# A minibinder interface with PhoU

The target is the phosphate-specific transport system accessory protein PhoU from Deinococcales.

Target sequence: MREVFDSAIHDISVDFLRMQSLTLEQISKIRSALASGSLLGLHRKIKILDLEVDRIEIELESACLNAIARHQPMAKDLRFFLLILKSLTDLERVGDYAVHIAADLEDLSGDLKPSARGDVLPMLGRLADMLERMSYAYTEQDLAAAETVREMDDDIDSLYEQLQRSSLTRILEDPRSLSSSLKINRMARSLERLGDHIVNIAKRIGYWETGQR

Starting binder sequence: SIAEELRRAARDFLAEMERRGIPVSPRMRRVAEDFMRVTDAEGPDRVQSNLFVIRLAGRIYIRAARR

Predicted complex (target, then binder):
Amino acid sequence: MREVFDSAIHDISVDFLRMQSLTLEQISKIRSALASGSLLGLHRKIKILDLEVDRIEIELESACLNAIARHQPMAKDLRFFLLILKSLTDLERVGDYAVHIAADLEDLSGDLKPSARGDVLPMLGRLADMLERMSYAYTEQDLAAAETVREMDDDIDSLYEQLQRSSLTRILEDPRSLSSSLKINRMARSLERLGDHIVNIAKRIGYWETGQR
Amino acid sequence: SIAEELRRAARDFLAEMERRGIPVSPRMRRVAEDFMRVTDAEGPDRVQSNLFVIRLAGRIYIRAARR
Repeated sequence: MREVFDSAIHDISVDFLRMQSLTLEQISKIRSALASGSLLGLHRKIKILDLEVDRIEIELESACLNAIARHQPMAKDLRFFLLILKSLTDLERVGDYAVHIAADLEDLSGDLKPSARGDVLPMLGRLADMLERMSYAYTEQDLAAAETVREMDDDIDSLYEQLQRSSLTRILEDPRSLSSSLKINRMARSLERLGDHIVNIAKRIGYWETGQR
Repeated sequence: SIAEELRRAARDFLAEMERRGIPVSPRMRRVAEDFMRVTDAEGPDRVQSNLFVIRLAGRIYIRAARR
């Protein structure tokens, strides 16, 4: 009985890690494609990964509900399932935002100026770092690592503001860039919101560990 | 090769769990065994993702066993 429950927790734990790893793969592929300038087909590649993220979300929700019904977990074990269940939406949103960002980059490919690439690449890099740190904090139950994720998000806000200023400068220098600059701003908002979802998960790791909000 | 790294990491996972006497779920055993059969035909990004998972899964198992 205890062995069956521990086995279920381990499988759910690794599946949640798999879901995190897929979102990290999405961001890493976008970053690599932007750095190399090889954006053709990017949207499709990221969408395929997102379909897998969505499938794991459904499976994890079912597995968590089944484990709760069968074993009636308490205390830290219950907080573990709450971490997973509440964070499924956040990871699904990360996947959705990754798809939108990939689509925007591919759509812009010929019109993406070096200065815009220079604004977006650091944001993608920081988001990848945040996902890796979040996965580490999750695996190790490390509160300090989880807090570092929240601090990294402040850097995303700063990078977003820099991108907005750069976009305005481009429009003022060449008003024909209005359409592409608006698309870049929409993409940058998606990057910023993606970071917010990673922070939400990091906050819940603290609750899982301590029982305190 | 990155495929060889994944095959080795999967073998090391199973060996380490056996050495420590930590039971591995049937599902996780199948995952590790599939990773042991991966070839260079598997895309490098997927192999890197799986390598990330198997290494951290080992840490999950070890931490859980300390309880």

All structures and binding outcomes described here were computed by a model, and none was measured.

## Helix 2 and the hydrogen-bonding positions

Round 1 made the mutation M28Y in binder helix 2, and the variant ranked about the same as the starting design. M28 had rested against target V14. The tyrosine also reached target D11, D15 and R18, hydrogen bonding to both the side chain and backbone of D15, while binder F52 lost contact with target S21. The broader footprint brought no net gain, so the starting design remained the template, the running best on which each variant was built.

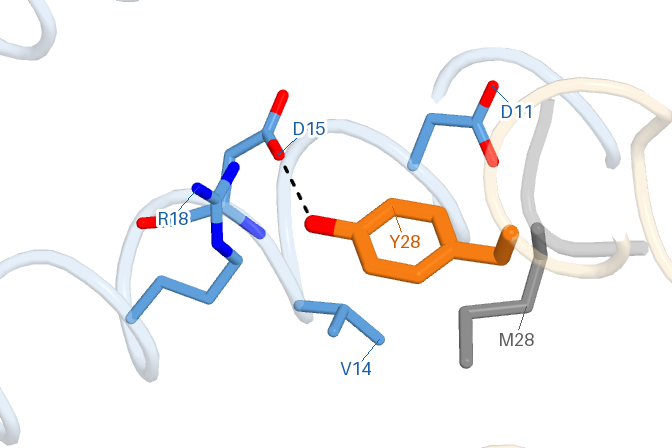
M28Y is shown with the old side chain in gray, the new one in orange, and target D11, V14, D15 and R18 in blue. These views use one predicted model apiece and draw its polar contacts as dashes; the text follows the consensus of the predictions, so the two can differ.

Round 2 combined S25A/R63K and ranked worse. In the template, the loop residue S25 hydrogen bonded to target D11, and R63 in helix 3 lay against target E140 and bonded to its backbone. Alanine has no hydroxyl, and lysine offers fewer hydrogen bond donors than arginine, so either change could have mattered. The variant could not be placed reliably on the target, which left the cause open.

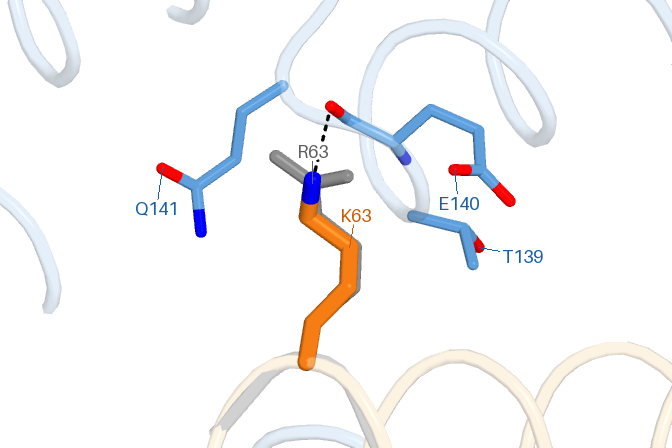
R63K is shown beside target T139, E140 and Q141.

With S49Y in round 3, the design ranked far worse. Binder S49, in helix 3, had hydrogen bonded to target S21 through both its backbone and its hydroxyl. The variant's position on the target was too uncertain to give new contacts. A backbone bond implies a close approach between the helices, however, so there was probably too little room for a tyrosine ring.

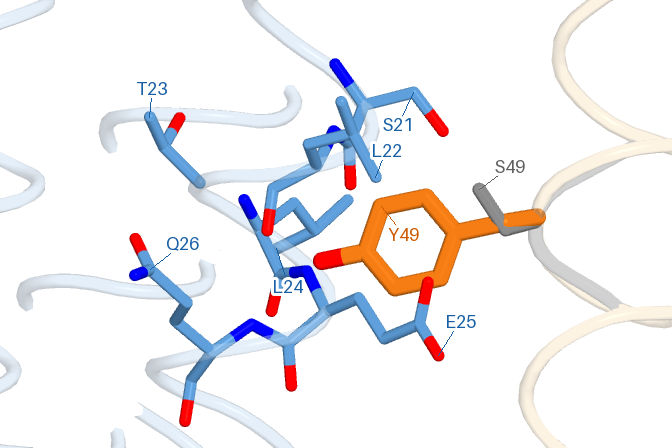
S49Y is overlaid on the earlier design's pose, near target S21, L22, L24 and E25.

Round 4 introduced S49G/R63A, which ranked worse than the template. G49 kept the backbone bond to target S21 but had no hydroxyl to offer, and A63 made no lasting contact where arginine had held target E140. Binder F52 also lost its packing against target S21 and L24. The missing hydrogen bonds and glycine's weak helix preference were both plausible costs, but the two mutations could not be judged separately.

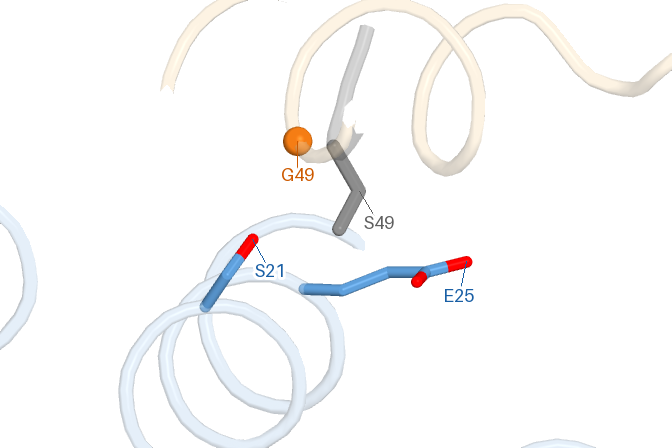
S49G is shown with target S21 and E25.

## The start of helix 3

Round 5 tested D45F, and the variant ranked far better, becoming the new template. D45, near the start of binder helix 3, had formed a salt bridge with target K29 while also lying against target E25. The phenylalanine gave up that bridge and settled against target S28, K29 and S32. Small serines and the hydrocarbon stem of a lysine can make a seat for a ring, even on a polar surface. The gain may have come from covering that patch, from removing an acid beside E25, or from both.

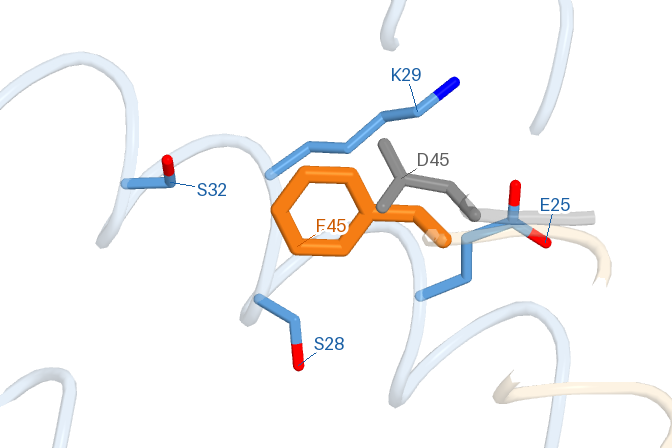
D45F is shown with target E25, S28, K29 and S32.

G43D followed in round 6 and ranked better. The glycine, in the binder loop before helix 3, had made no consistent contact with the target. The aspartate formed a salt bridge with target K29, which apparently outweighed its nearness to the similarly charged target E25. K29 now had an acidic partner as well as the ring of binder F45, and G43D joined D45F in the template.

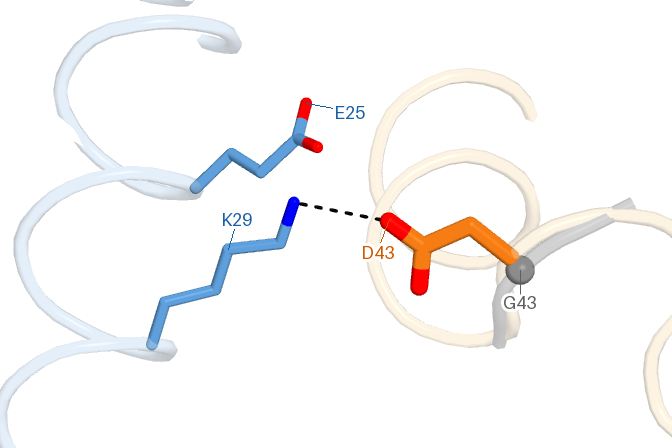
G43D is shown near target E25 and K29.

## Aromatic positions along helix 3

In round 7, Y61N ranked far worse. Binder Y61, toward the far end of helix 3, had lain against target H10, whereas the shorter asparagine only grazed it. The hydrogen bonding between binder S49 and target S21 also rearranged. The likeliest cost was the loss of a broad ring surface against the histidine.

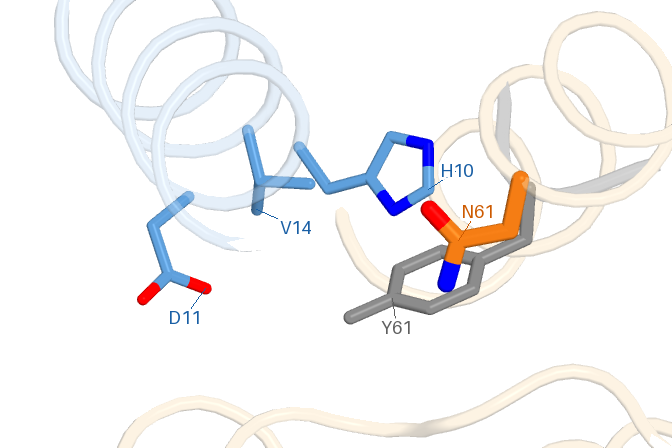
Y61N is shown with target H10, D11 and V14.

Round 8 made F52Q, and this design ranked far worse than the template. Binder F52 had spanned target L24, E132 and S135, helical residues that lie far apart in the sequence. Glutamine made only glancing contact with target S21, L24 and S135, and binder R59 no longer packed against target E140. A flexible amide, which is costly to take out of water, was probably a poor substitute for a rigid hydrophobic ring in this recess.

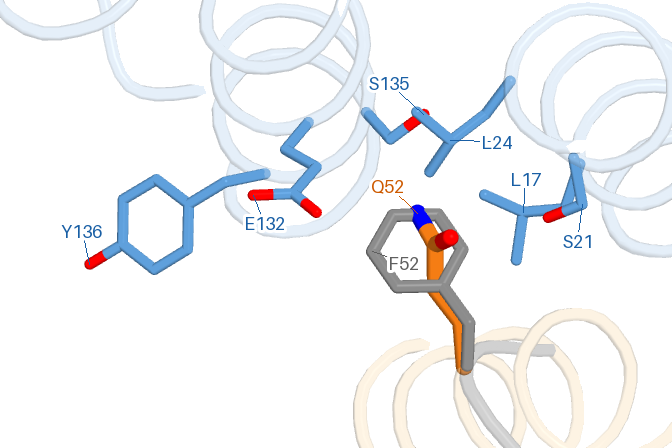
F52Q is shown among target S21, L24, E132 and S135.

Y61S, the mutation in round 9, ranked far worse. The serine hydrogen bonded to target H10, but the tyrosine's packing was gone, and binder A64 lost its contact with H10 as well. Together with Y61N, this suggested that position 61 served mainly to cover the histidine and that a hydrogen bond could not replace that coverage. The template kept both F52 and Y61.

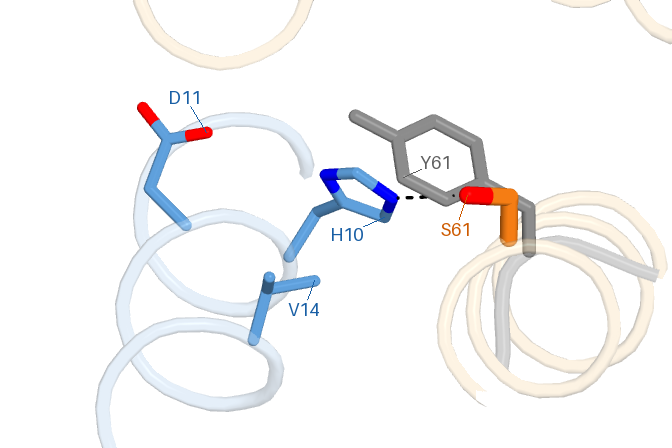
Y61S is shown beside target H10, D11 and V14.

## The C-terminus and the polar rim

Round 10 paired A64R/R67E at the binder's C-terminal end, and the result ranked better. A64 had touched target H10, while the longer arginine lay along target I9 and formed a salt bridge with target D77. At the terminus, R67 had found no regular partner, but E67 made a salt bridge with target K76 and a hydrogen bond with target Q141. Binder A57 lost its contact with target V14.

Each new side chain met an opposite charge, which plausibly explained the gain, although this round could not divide the credit. Both mutations were carried forward.

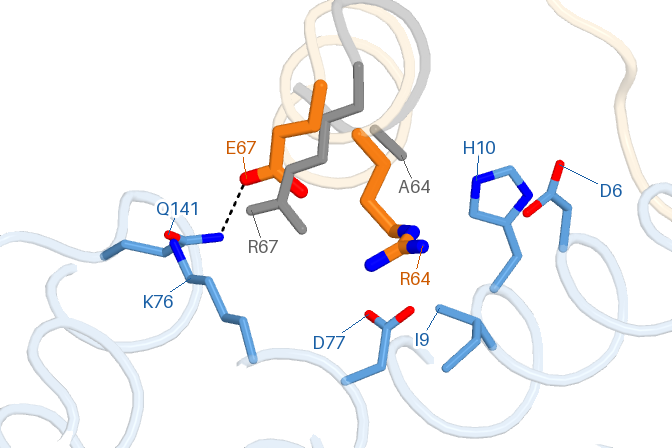
A64R/R67E is shown with target I9, H10, K76, D77 and Q141.

S25V in round 11 left the ranking essentially unchanged. The binder's loop serine had touched target S7 and hydrogen bonded to target D11. Valine kept the S7 contact and exchanged the bond for packing against target H10. Elsewhere, binder R63 moved its hydrogen bond from the backbone of target E140 to that of T139, and binder E67 lost its bridge to target K76. Gains and losses seemed to cancel, and S25 stayed.

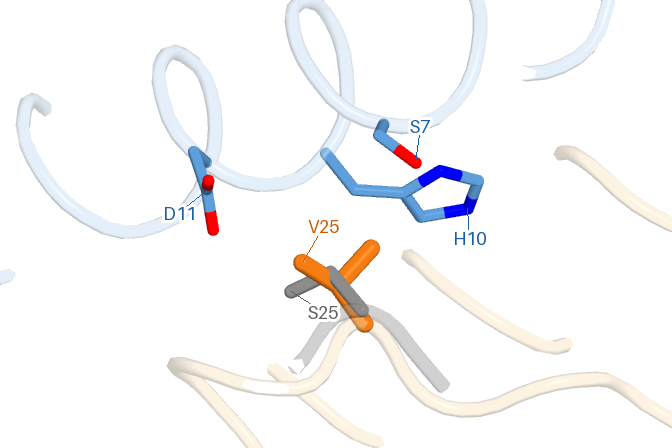
S25V is shown near target S7, H10 and D11.

Round 12 substituted R46K early in helix 3 and ranked about level with the template. Binder R46 had formed salt bridges with target E25 and E52, whereas lysine merely brushed E25. The lost contacts did not explain so neutral a result, though keeping a positive charge near this acidic patch may have been enough. The template retained arginine.

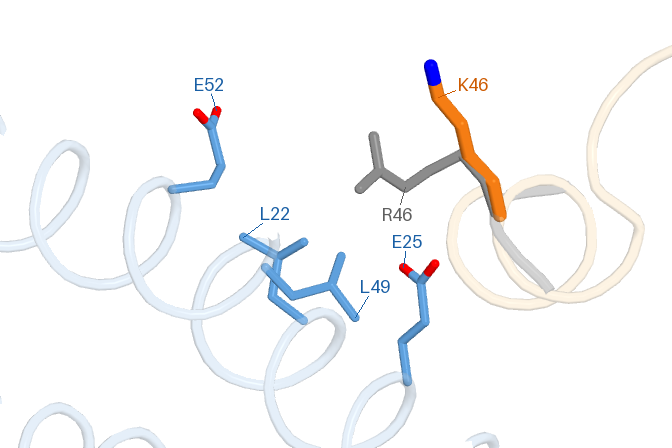
R46K is shown with target L22, E25, L49 and E52.

For R59S in round 13, the ranking showed no real change. Binder R59 had stretched from helix 3 across target T139 and E140, forming a salt bridge with the latter. Serine kept a hydrogen bond to E140, while binder I60 gained contact with target V14 and binder R64 with target H10. These additions may have compensated, or the bridge may have contributed little. The mutation was not adopted.

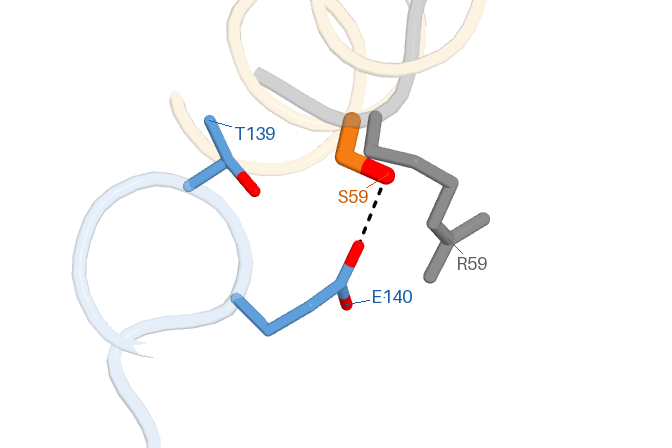
R59S is shown beside target T139 and E140.

Round 14 examined E67Q, which ranked about the same and was not kept. The neutral glutamine lost the salt bridge to target K76 and made only faint contact with target Q141. The terminal charge therefore looked dispensable. That hinted at a larger role for A64R in round 10, although removing the binder's R67 from the neighborhood of target K76 might also have helped.

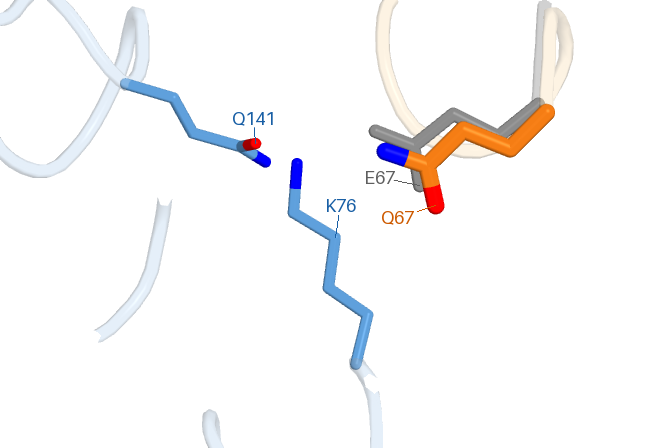
E67Q is shown with target K76 and Q141.

## The central face of the binder

Round 15 brought together R27Y/V53E, and the variant ranked far worse. In binder helix 2, Y27 stayed against target D11 but replaced the arginine's salt bridge to target D15 with a hydrogen bond. In helix 3, E53 lay against target L17 and R18, as valine had, and added a salt bridge to R18.

Burying a carboxylate beside a leucine may have cost more than the new bridge returned. Removing a positive charge near two target aspartates could also have hurt, and neither mutation was tested alone.

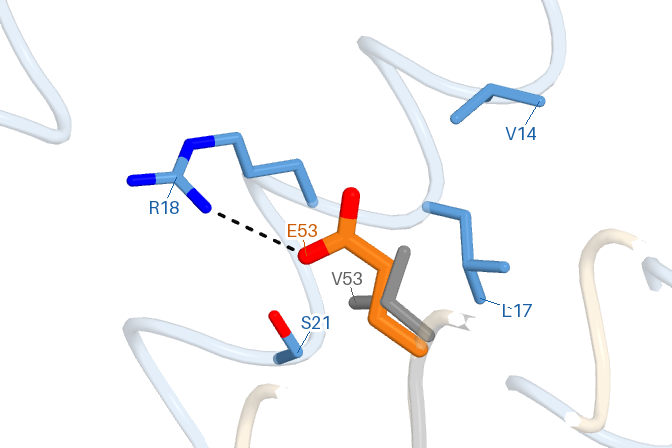
V53E is shown among target V14, L17, R18 and S21.

In round 16, I60F ranked on a par with the template. Binder I60 had sat against target S13 and T139. Phenylalanine kept both contacts and extended to target I9, F80, Y138 and W208. Meanwhile, binder S25 and R27 lost their packing against target S7 and D11, respectively, and R27 came near the positive target R18. The site evidently had room for a ring, but those shifts may have offset any benefit. I60 was retained.

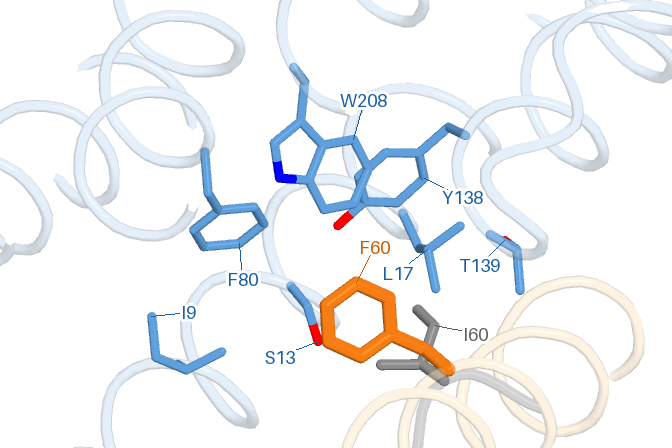
I60F is shown with target I9, S13, F80, Y138, T139 and W208.

Round 17 applied S49H/I60H, a pair that ranked far worse. Binder H49 kept the backbone bond to target S21 and lay against target L24 and E25, but the serine's side-chain bond was lost. Binder H60 hydrogen bonded to target H10 and S13 while giving up the isoleucine's contact with target T139. Crowding at position 49 would agree with the S49Y result, though a polar ring at position 60 could have carried its own penalty.

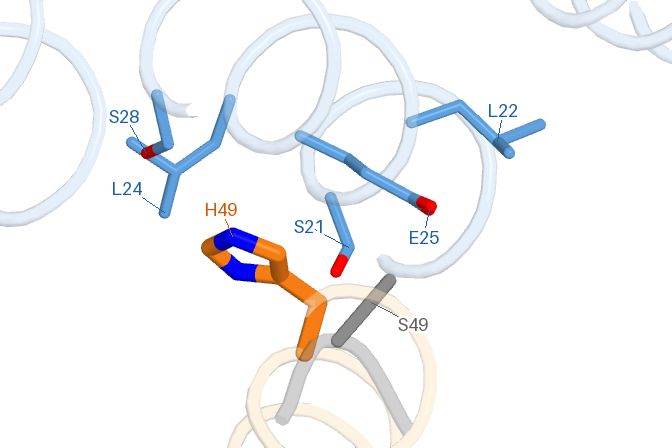
S49H is shown near target S21, L24, E25 and S28.

## The interface as a whole

The best design was the template established in round 10. It carried G43D/D45F/A64R/R67E and ranked far better than the start, with a confidently predicted interface.

Final binder sequence: SIAEELRRAARDFLAEMERRGIPVSPRMRRVAEDFMRVTDAEDPFRVQSNLFVIRLAGRIYIRRARE

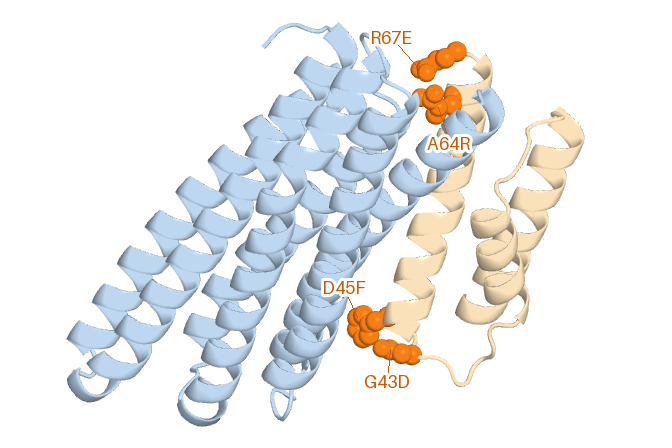
The whole final complex is shown with the target in pale blue, the binder in pale orange, and the side chains that differ from the start as orange spheres.

The predictions favor a binder that lays helix 3 along PhoU with aromatic side chains at well-spaced sites: F45 against target S28, K29 and S32, F52 against target L24 and S135, and Y61 against target H10. Between them, the best design has a small serine at position 49, facing target S21, and hydrophobic V53, L56 and I60 over the surface around target S13, L17 and T139. Position 60 also accepts phenylalanine, while L56 was never varied.

At the ends of the helix, the predictions favor complementary charges: an acid at binder position 43 for target K29 and, on the evidence of a paired mutation, an arginine at 64 for target D77. Binder positions 25, 28, 46, 59 and 67 each tolerated a substitution. R27 and R63 are reasonable to keep, since every variant lacking either ranked lower, though always alongside another mutation.

The clearest things to avoid are polar replacements for the rings at binder positions 52 and 61, a bulky residue at 49, and aspartate in place of the ring at 45. Glutamate at 53 and histidine at 60 are suspect on less direct evidence. On this target, an added hydrogen bond or salt bridge does not by itself promise stronger predicted binding, especially when it comes at the expense of aromatic packing.